Nanobody variants against the sporulation regulator SpoIIID

A lone phenylalanine sits among the glutamates and tyrosines of a largely helical surface on SpoIIID, a transcriptional regulator of sporulation from Clostridia and the target of the nanobody examined here. Every structure and binding outcome below comes from computational prediction rather than measurement.

Target sequence: MYAYIEERVLSLAEYIIEHESTVRAAAREFGISKSTVHQDMQTRLRQLDPMLAKEVRAILNKNKEERHIRGGMATYRKYKGEDHI

Starting nanobody: QVQLVESGGGLVQPGGSLRLSCAASGRFSDSDYSYPMAWFRQAPGQGLEAVATIGARRGRTYYADSVKGRFTISRDNSKNTLYLQMNSLRAEDTAVYYCAAIALRNGDVDYWGQGTLVTVSS

Modelled complex:
Amino acid sequence: MYAYIEERVLSLAEYIIEHESTVRAAAREFGISKSTVHQDMQTRLRQLDPMLAKEVRAILNKNKEERHIRGGMATYRKYKGEDHI
Amino acid sequence: QVQLVESGGGLVQPGGSLRLSCAASGRFSDSDYSYPMAWFRQAPGQGLEAVATIGARRGRTYYADSVKGRFTISRDNSKNTLYLQMNSLRAEDTAVYYCAAIALRNGDVDYWGQGTLVTVSS
């Protein structure tokens, strides 16, 4: 693994942790594709620092779960609440 | 556009110390996470040698074997300034030292400084 890729992987991980960032936001910040962020965070980071990879995974999963819960509750309220028809 | 300006070069005796600075100006910012920084050097009649690299945010450092234990790279993000502390200087360290900004996307140097001369001589 080239040194600049190691640095990118670690810098991406740090950015995601500090900002509780999404993959999309990190990709935009670093000027790379979402698929590169995925590869860096899932494959490359695990090889470099497994504990840091676990921390990043927790943040990314939390963001996904919160969006899913929020969307589902909004749909449920619309279906069951004042807008129920 | 980023400009990199080195300073702190000069004449120093063997075993002495010198601290190089590299001031960054323009649109360049450490808060972008875009640019690790490095020092390169070129001795008279020699090719370009990477001396030390520091990460954009975490500050992870890499050193050439020829300078390990003697040189320390650091950066001050509040001042947009890169440093190279050079201790236990030897005649072989005589070179023009260049500051460089490395693109994380591809590992190329996007910006070079003009260089500062370090001469280690009795």

Numbering is sequential along each chain and follows no antibody scheme. All mutations are in the nanobody, and each variant is built on and compared with the current lead, initially the starting design.

The first variant combines Y33Q in CDR1, R57K in CDR2 and N106Y in CDR3. The original residues have no assignable contacts, because the starting design cannot be placed reliably on the target. The variant shows poorer predicted binding, and its placement is also uncertain.

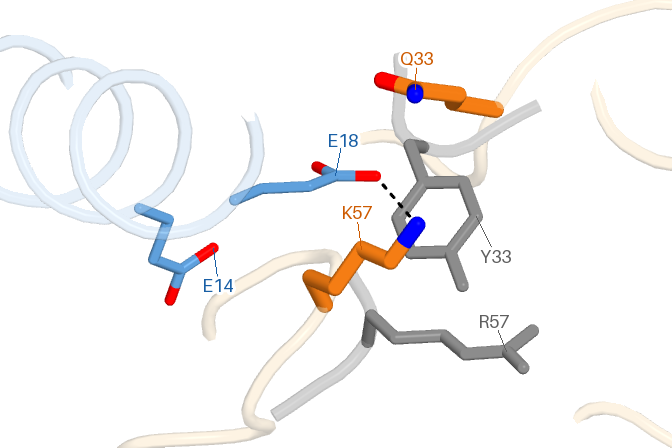
R57K and Y33Q near target Glu14 and Glu18, with the old binder laid onto the new pose (old side chains gray, new ones orange, target residues blue). These views use one predicted model apiece and draw its polar contacts as dashes; a bond that most other predictions lack is treated as absent in the text.

Y33F removes a hydroxyl from CDR1, while A56M and R60H add bulk and reduce charge in CDR2. I'd call this set a predicted loser for binding. No dependable pose emerges to explain why.

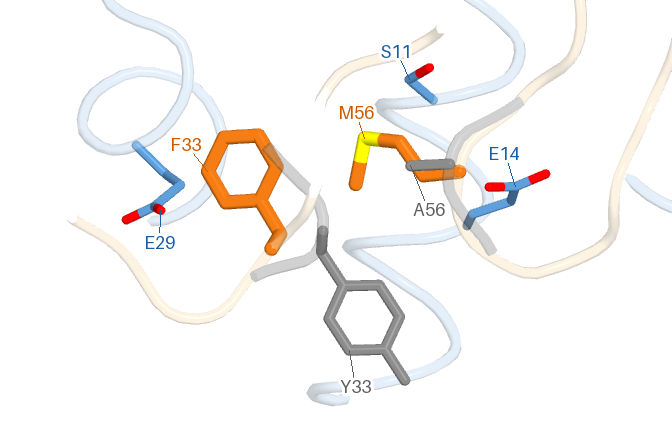
Y33F and A56M near target Ser11, Glu14 and Glu29, with the old binder superposed on the new pose.

A103G, L104D and R105Y rewrite consecutive CDR3 residues. Following these mutations, predicted binding is reduced, and the interface remains undefined.

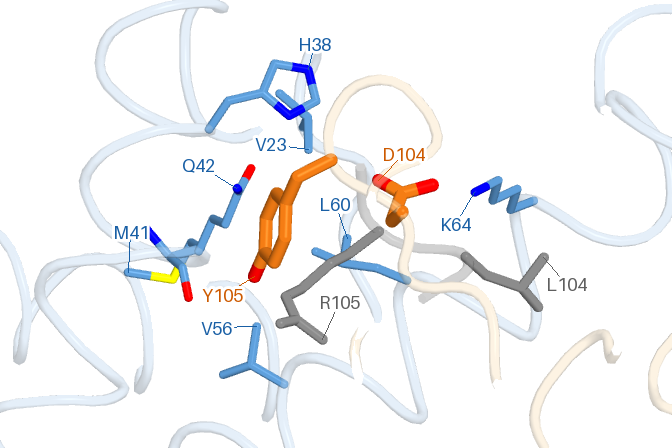
L104D and R105Y near target His38, Met41 and Gln42, with the old binder superposed on the new pose.

N106E replaces a neutral CDR3 amide with an acid. The variant shows poorer modelled binding, with no trustworthy contacts to interpret.

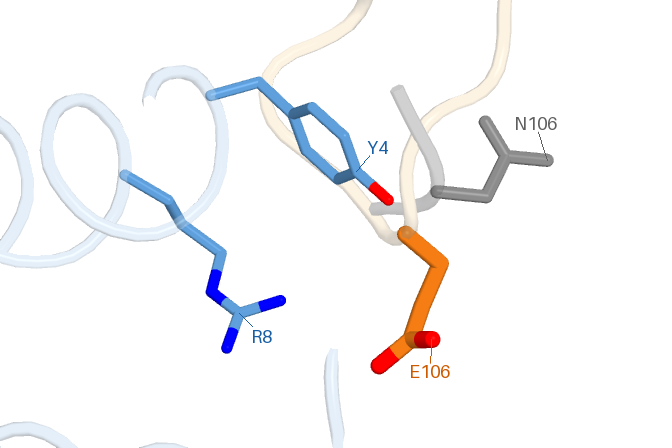
N106E with target Tyr4 and Arg8.

A56N and G107V enlarge small residues in CDR2 and CDR3. I'd count the pair as a loss for predicted binding, again without a settled pose.

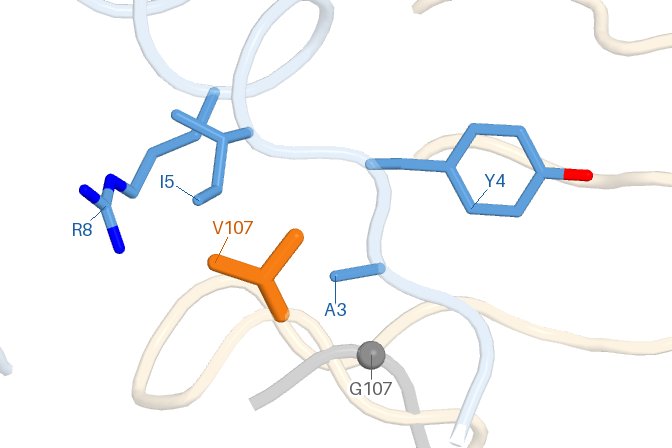
G107V with target Ala3, Tyr4, Ile5 and Arg8.

P36V exchanges a CDR1 proline for valine. Following this mutation, predicted binding is greatly enhanced, and the variant becomes the current lead. The nanobody now adopts a defined pose, with its Val36 against target Glu7. Proline restricts the backbone and lacks an amide hydrogen, so its removal may let the loop take a shape that suits the target helix.

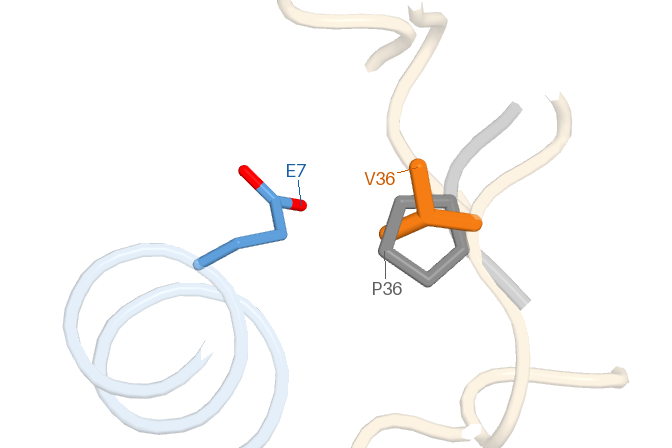
P36V with target Glu7.

D32S, S34A and A56G shrink side chains in CDR1 and CDR2. In the current lead, Asp32 has no consistent partner, Ser34 rests on target Phe30, and Ala56 grazes target Glu7 and Ser11. The variant shows better predicted binding, and all three mutations are carried forward. Ser32 remains unengaged, Ala34 keeps the phenylalanine contact, and the Gly56 backbone hydrogen-bonds to target Glu7. Neighbouring Arg57 gains packing and a backbone hydrogen bond with target Glu14. Glycine may let CDR2 approach the helix more closely, although no mutation is isolated here.

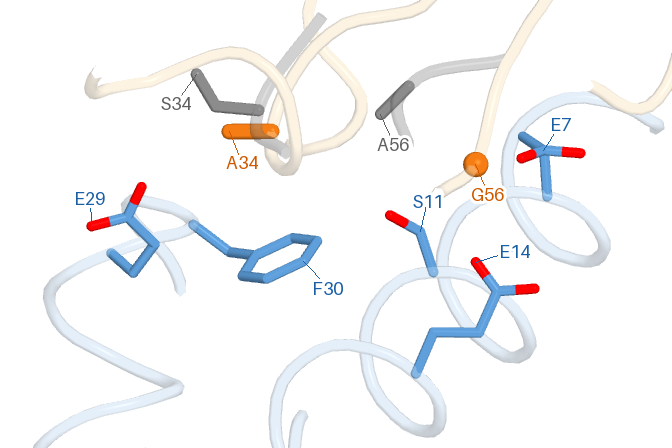
S34A and A56G with target Glu7, Ser11, Glu14 and Phe30.

V36R and L104Y introduce larger side chains. Val36 contacts target Glu7, while Leu104 in CDR3 lies against target Tyr4, Glu7 and Arg8 and hydrogen-bonds to that arginine through its own backbone. I'd call the pair a heavy loser for predicted binding. The pose becomes uncertain, possibly through crowding at either position.

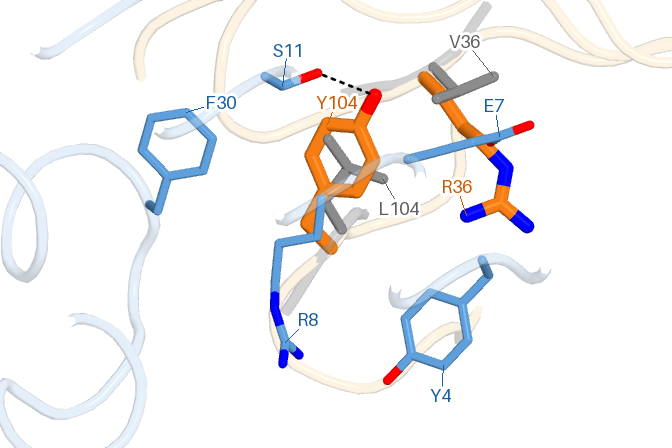
L104Y and V36R with target Tyr4, Glu7 and Arg8.

A34I, G55R and L104I alter all three loops. Ala34 meets target Phe30, Gly55 brushes target Glu7, and Leu104 covers the patch around target Tyr4. Following these mutations, modelled binding is sharply reduced. No reliable pose remains, so the effects of added bulk and altered branching cannot be separated.

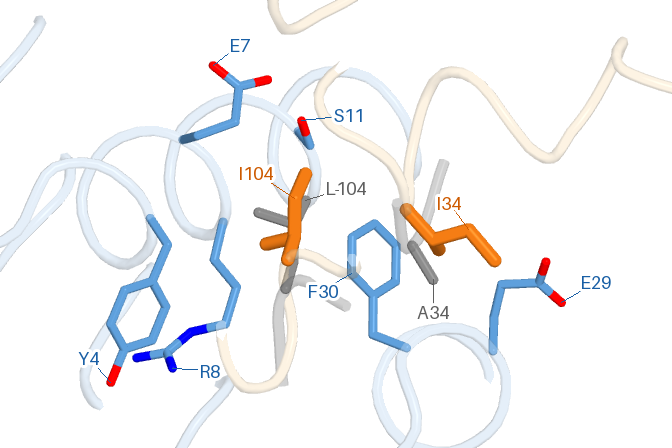
L104I and A34I with target Tyr4, Glu7, Arg8 and Phe30.

A103P puts proline at a CDR3 position with no persistent target contact. The variant shows poorer predicted binding. Pro103 is likewise unengaged, but nanobody Arg105 loses its backbone hydrogen bond to target Arg8. At target Glu14, nanobody Arg57 loses its packing while Arg58 gains a salt bridge. Proline probably acts indirectly, by constraining the loop that presents the contacting residues.

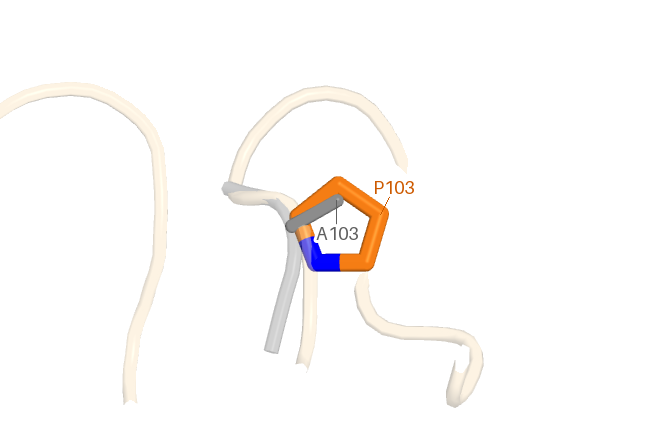
A103P, with no target residue close enough to be drawn.

Y33R and G56P come together. Tyr33 packs against target Glu14, Tyr15, His19 and Phe30, and hydrogen-bonds to target Glu18 and, through its backbone, Ser11. The Gly56 backbone bonds to target Glu7. I'd rate this a large loss for computed binding. Arg33 retains contact with target Tyr15 and Phe30 and forms a salt bridge with Glu29, but the tyrosine's hydrogen bonds disappear. Pro56 merely rests on target Glu7, consistent with its missing amide hydrogen. Nanobody Arg57 releases target Glu14, while Leu104 gains contact with target Phe30. The new contacts apparently cannot replace those lost across both loops.

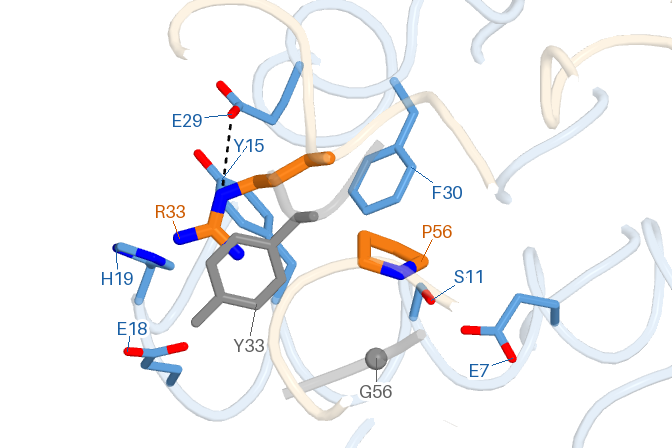
Y33R and G56P with target Glu7, Tyr15, Glu18, Glu29 and Phe30.

L104H alone replaces the leucine lying on target Tyr4, Glu7 and Arg8. Following this mutation, predicted binding is greatly reduced, and the nanobody can no longer be placed with confidence. A flat, polar imidazole is probably a poor match for a patch offering an aromatic ring and the hydrocarbon stems of charged side chains.

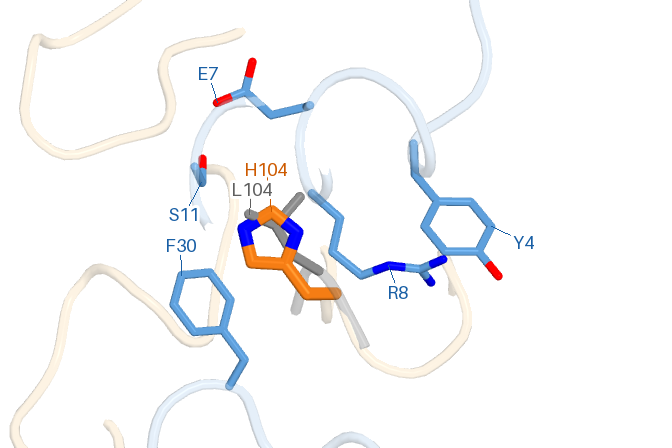
L104H with target Tyr4, Glu7 and Arg8.

A34T, L104F and N106R change the alanine beside target Phe30, the same leucine, and an asparagine that skims target Tyr4. The variant shows much poorer predicted binding and has no dependable pose. Hydrophobicity alone may be insufficient at position 104, though either accompanying mutation could be responsible.

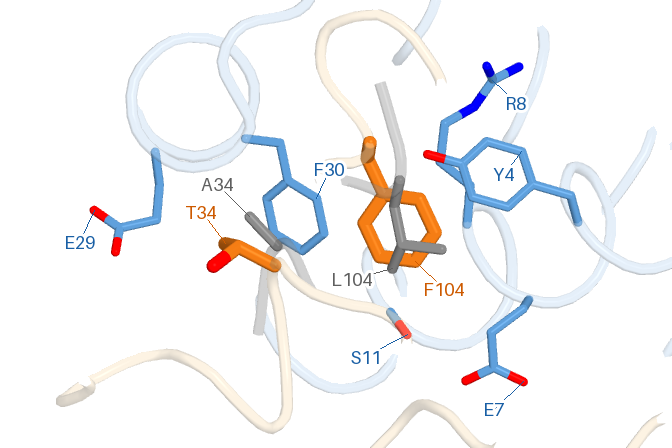
L104F and A34T with target Tyr4, Glu7, Arg8 and Phe30.

S31N and R60G accompany L104D. Ser31 lightly touches target Glu29, Arg60 forms salt bridges with target Glu7 and Glu14 while lying along Leu10, and Leu104 also adjoins target Glu7. I'd call the combination a major loser for modelled binding. Its pose is unresolved, but removing a cation and adding an acid plausibly both work against this glutamate-rich surface.

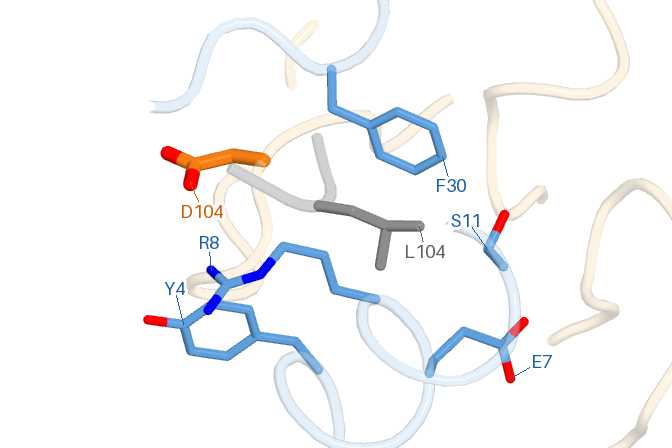
L104D near target Tyr4, Glu7 and Arg8, with the variant laid onto the earlier design's pose.

R60Y changes only the CDR2 arginine that spans target Glu7, Leu10 and Glu14. Following this mutation, predicted binding is reduced. Tyr60 packs against target Glu7 and Leu10 but cannot form salt bridges. Nanobody Arg58 pairs with target Glu14 instead, and Arg57 stops packing there. Positive charge therefore seems valuable at position 60 itself, since a nearby arginine does not make up the loss.

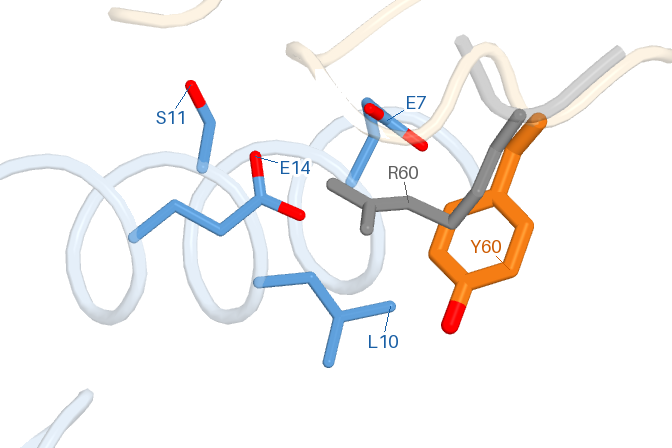
R60Y with target Glu7, Leu10, Ser11 and Glu14.

Y33L puts an aliphatic residue in place of the tyrosine that reaches target Ser11, Glu14, Tyr15, Glu18, His19 and Phe30. The variant shows poorer computed binding. Leu33 keeps only target Tyr15 and Phe30, and nanobody Arg57 loses its hold on target Glu14. Leucine seems to supply some of the hydrophobic contact without the ring's breadth or its hydrogen-bonding hydroxyl.

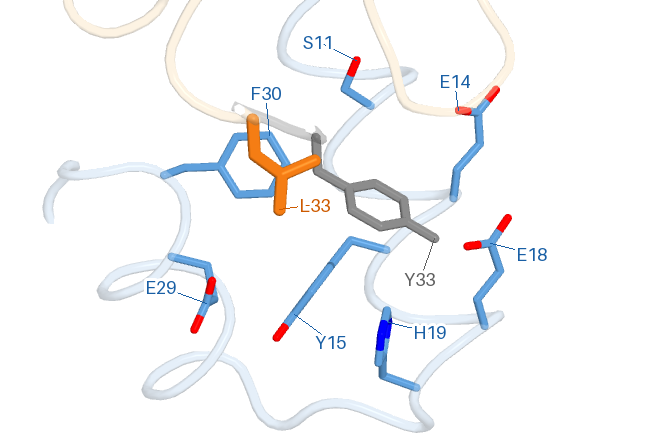
Y33L with target Ser11, Glu14, Tyr15, Glu18, His19 and Phe30.

L104Q offers a flexible amide where leucine meets target Tyr4, Glu7 and Arg8. I'd judge it a large loss for predicted binding. Gln104 touches target Arg8 and hydrogen-bonds to its backbone, but gives up the other packing. Elsewhere, nanobody Tyr33 loses target Ser11 and His19, and Arg57 stops packing against target Glu14, although Ser31 gains packing and a hydrogen bond with target Glu29. Together with L104H, this suggests that nonpolar packing here helps seat the whole interface.

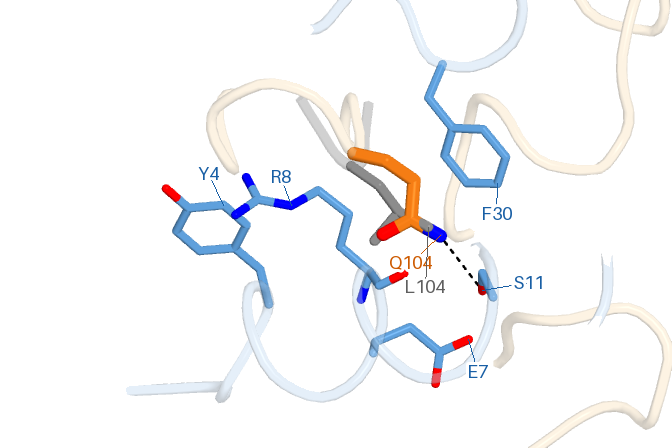
L104Q with target Tyr4, Glu7, Arg8 and Ser11.

Y33K, R58G and L104H replace the tyrosine bonded to target Glu18, an arginine in marginal contact with target Glu14, and the leucine beside target Tyr4. Following these mutations, expected binding falls steeply, and no clear pose remains. L104H alone has a similar effect, so little can be inferred about the others.

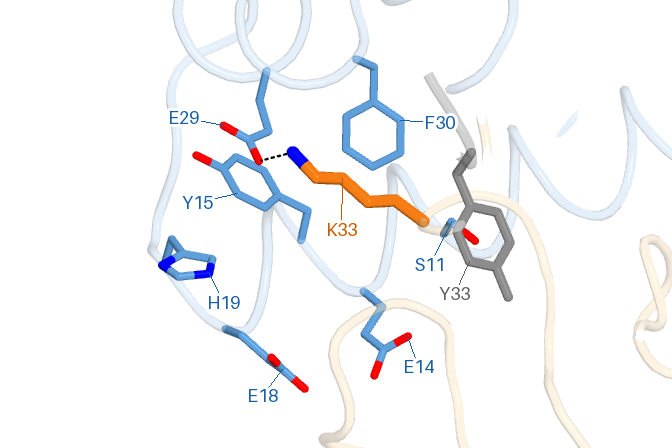
Y33K with target Glu14, Tyr15, Glu18, His19 and Phe30.

D30V and V36A both lie in CDR1, where Asp30 just reaches target Glu29 and Val36 rests against target Glu7. The variant shows better predicted binding and becomes the current lead. Nanobody Val30 has no stable partner and Ala36 only grazes target Glu7, so the contacts do not explain the gain. Removing an acid near a glutamate may relieve repulsion, but the mutations are not tested separately. The tolerance of alanine fits the idea that position 36 benefits mainly from losing proline.

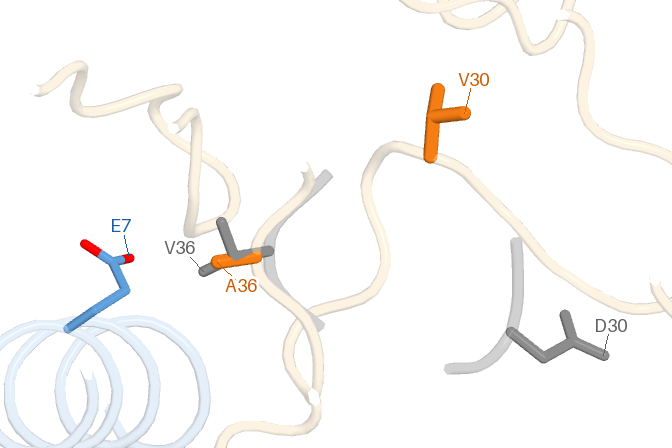
V36A and D30V with target Glu7.

This last variant is the best overall, with a confidently modelled interface and far better predicted binding than the starting design. Its net mutations are D30V, D32S, S34A, P36A and A56G.

Final nanobody: QVQLVESGGGLVQPGGSLRLSCAASGRFSVSSYAYAMAWFRQAPGQGLEAVATIGGRRGRTYYADSVKGRFTISRDNSKNTLYLQMNSLRAEDTAVYYCAAIALRNGDVDYWGQGTLVTVSS

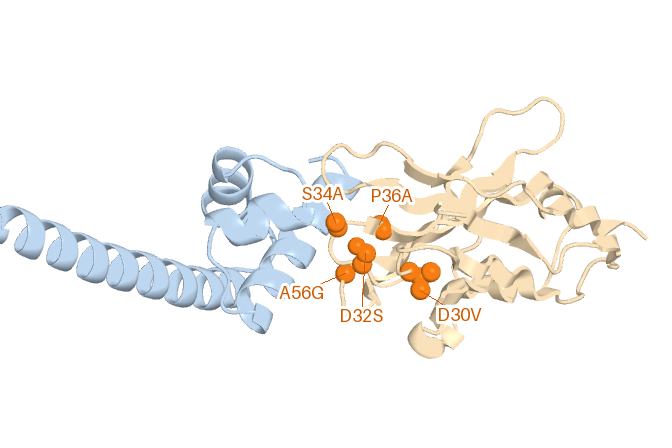
The whole final complex, with the target pale blue, the nanobody pale orange and side chains that differ from the start as orange spheres.

The predictions favor a binder anchored by all three loops. In CDR3, position 104 suits leucine, packed against target Tyr4, Glu7 and Arg8, with the backbones of nanobody Leu104 and Arg105 bonded to that arginine. In CDR1, position 33 suits tyrosine, which can lie among target Tyr15, His19 and Phe30 while hydrogen-bonding to Ser11 and Glu18, and nanobody Ala34 adds a small nonpolar contact with the phenylalanine. In CDR2, position 60 suits arginine, bridging target Glu7 and Glu14. The backbones of nanobody Gly56 and Arg57 bond to those same glutamates, while Arg57 and Arg58 pack against target Glu18 and Glu14, respectively.

The predictions also favor a small residue such as alanine or valine at nanobody position 36. They argue against proline at 36 or 103, polar replacements for Leu104, and giving up either Tyr33 or the charge of Arg60. Proline at 56 and aromatic bulk at 104 also look unfavorable, although that evidence comes only from combined mutations.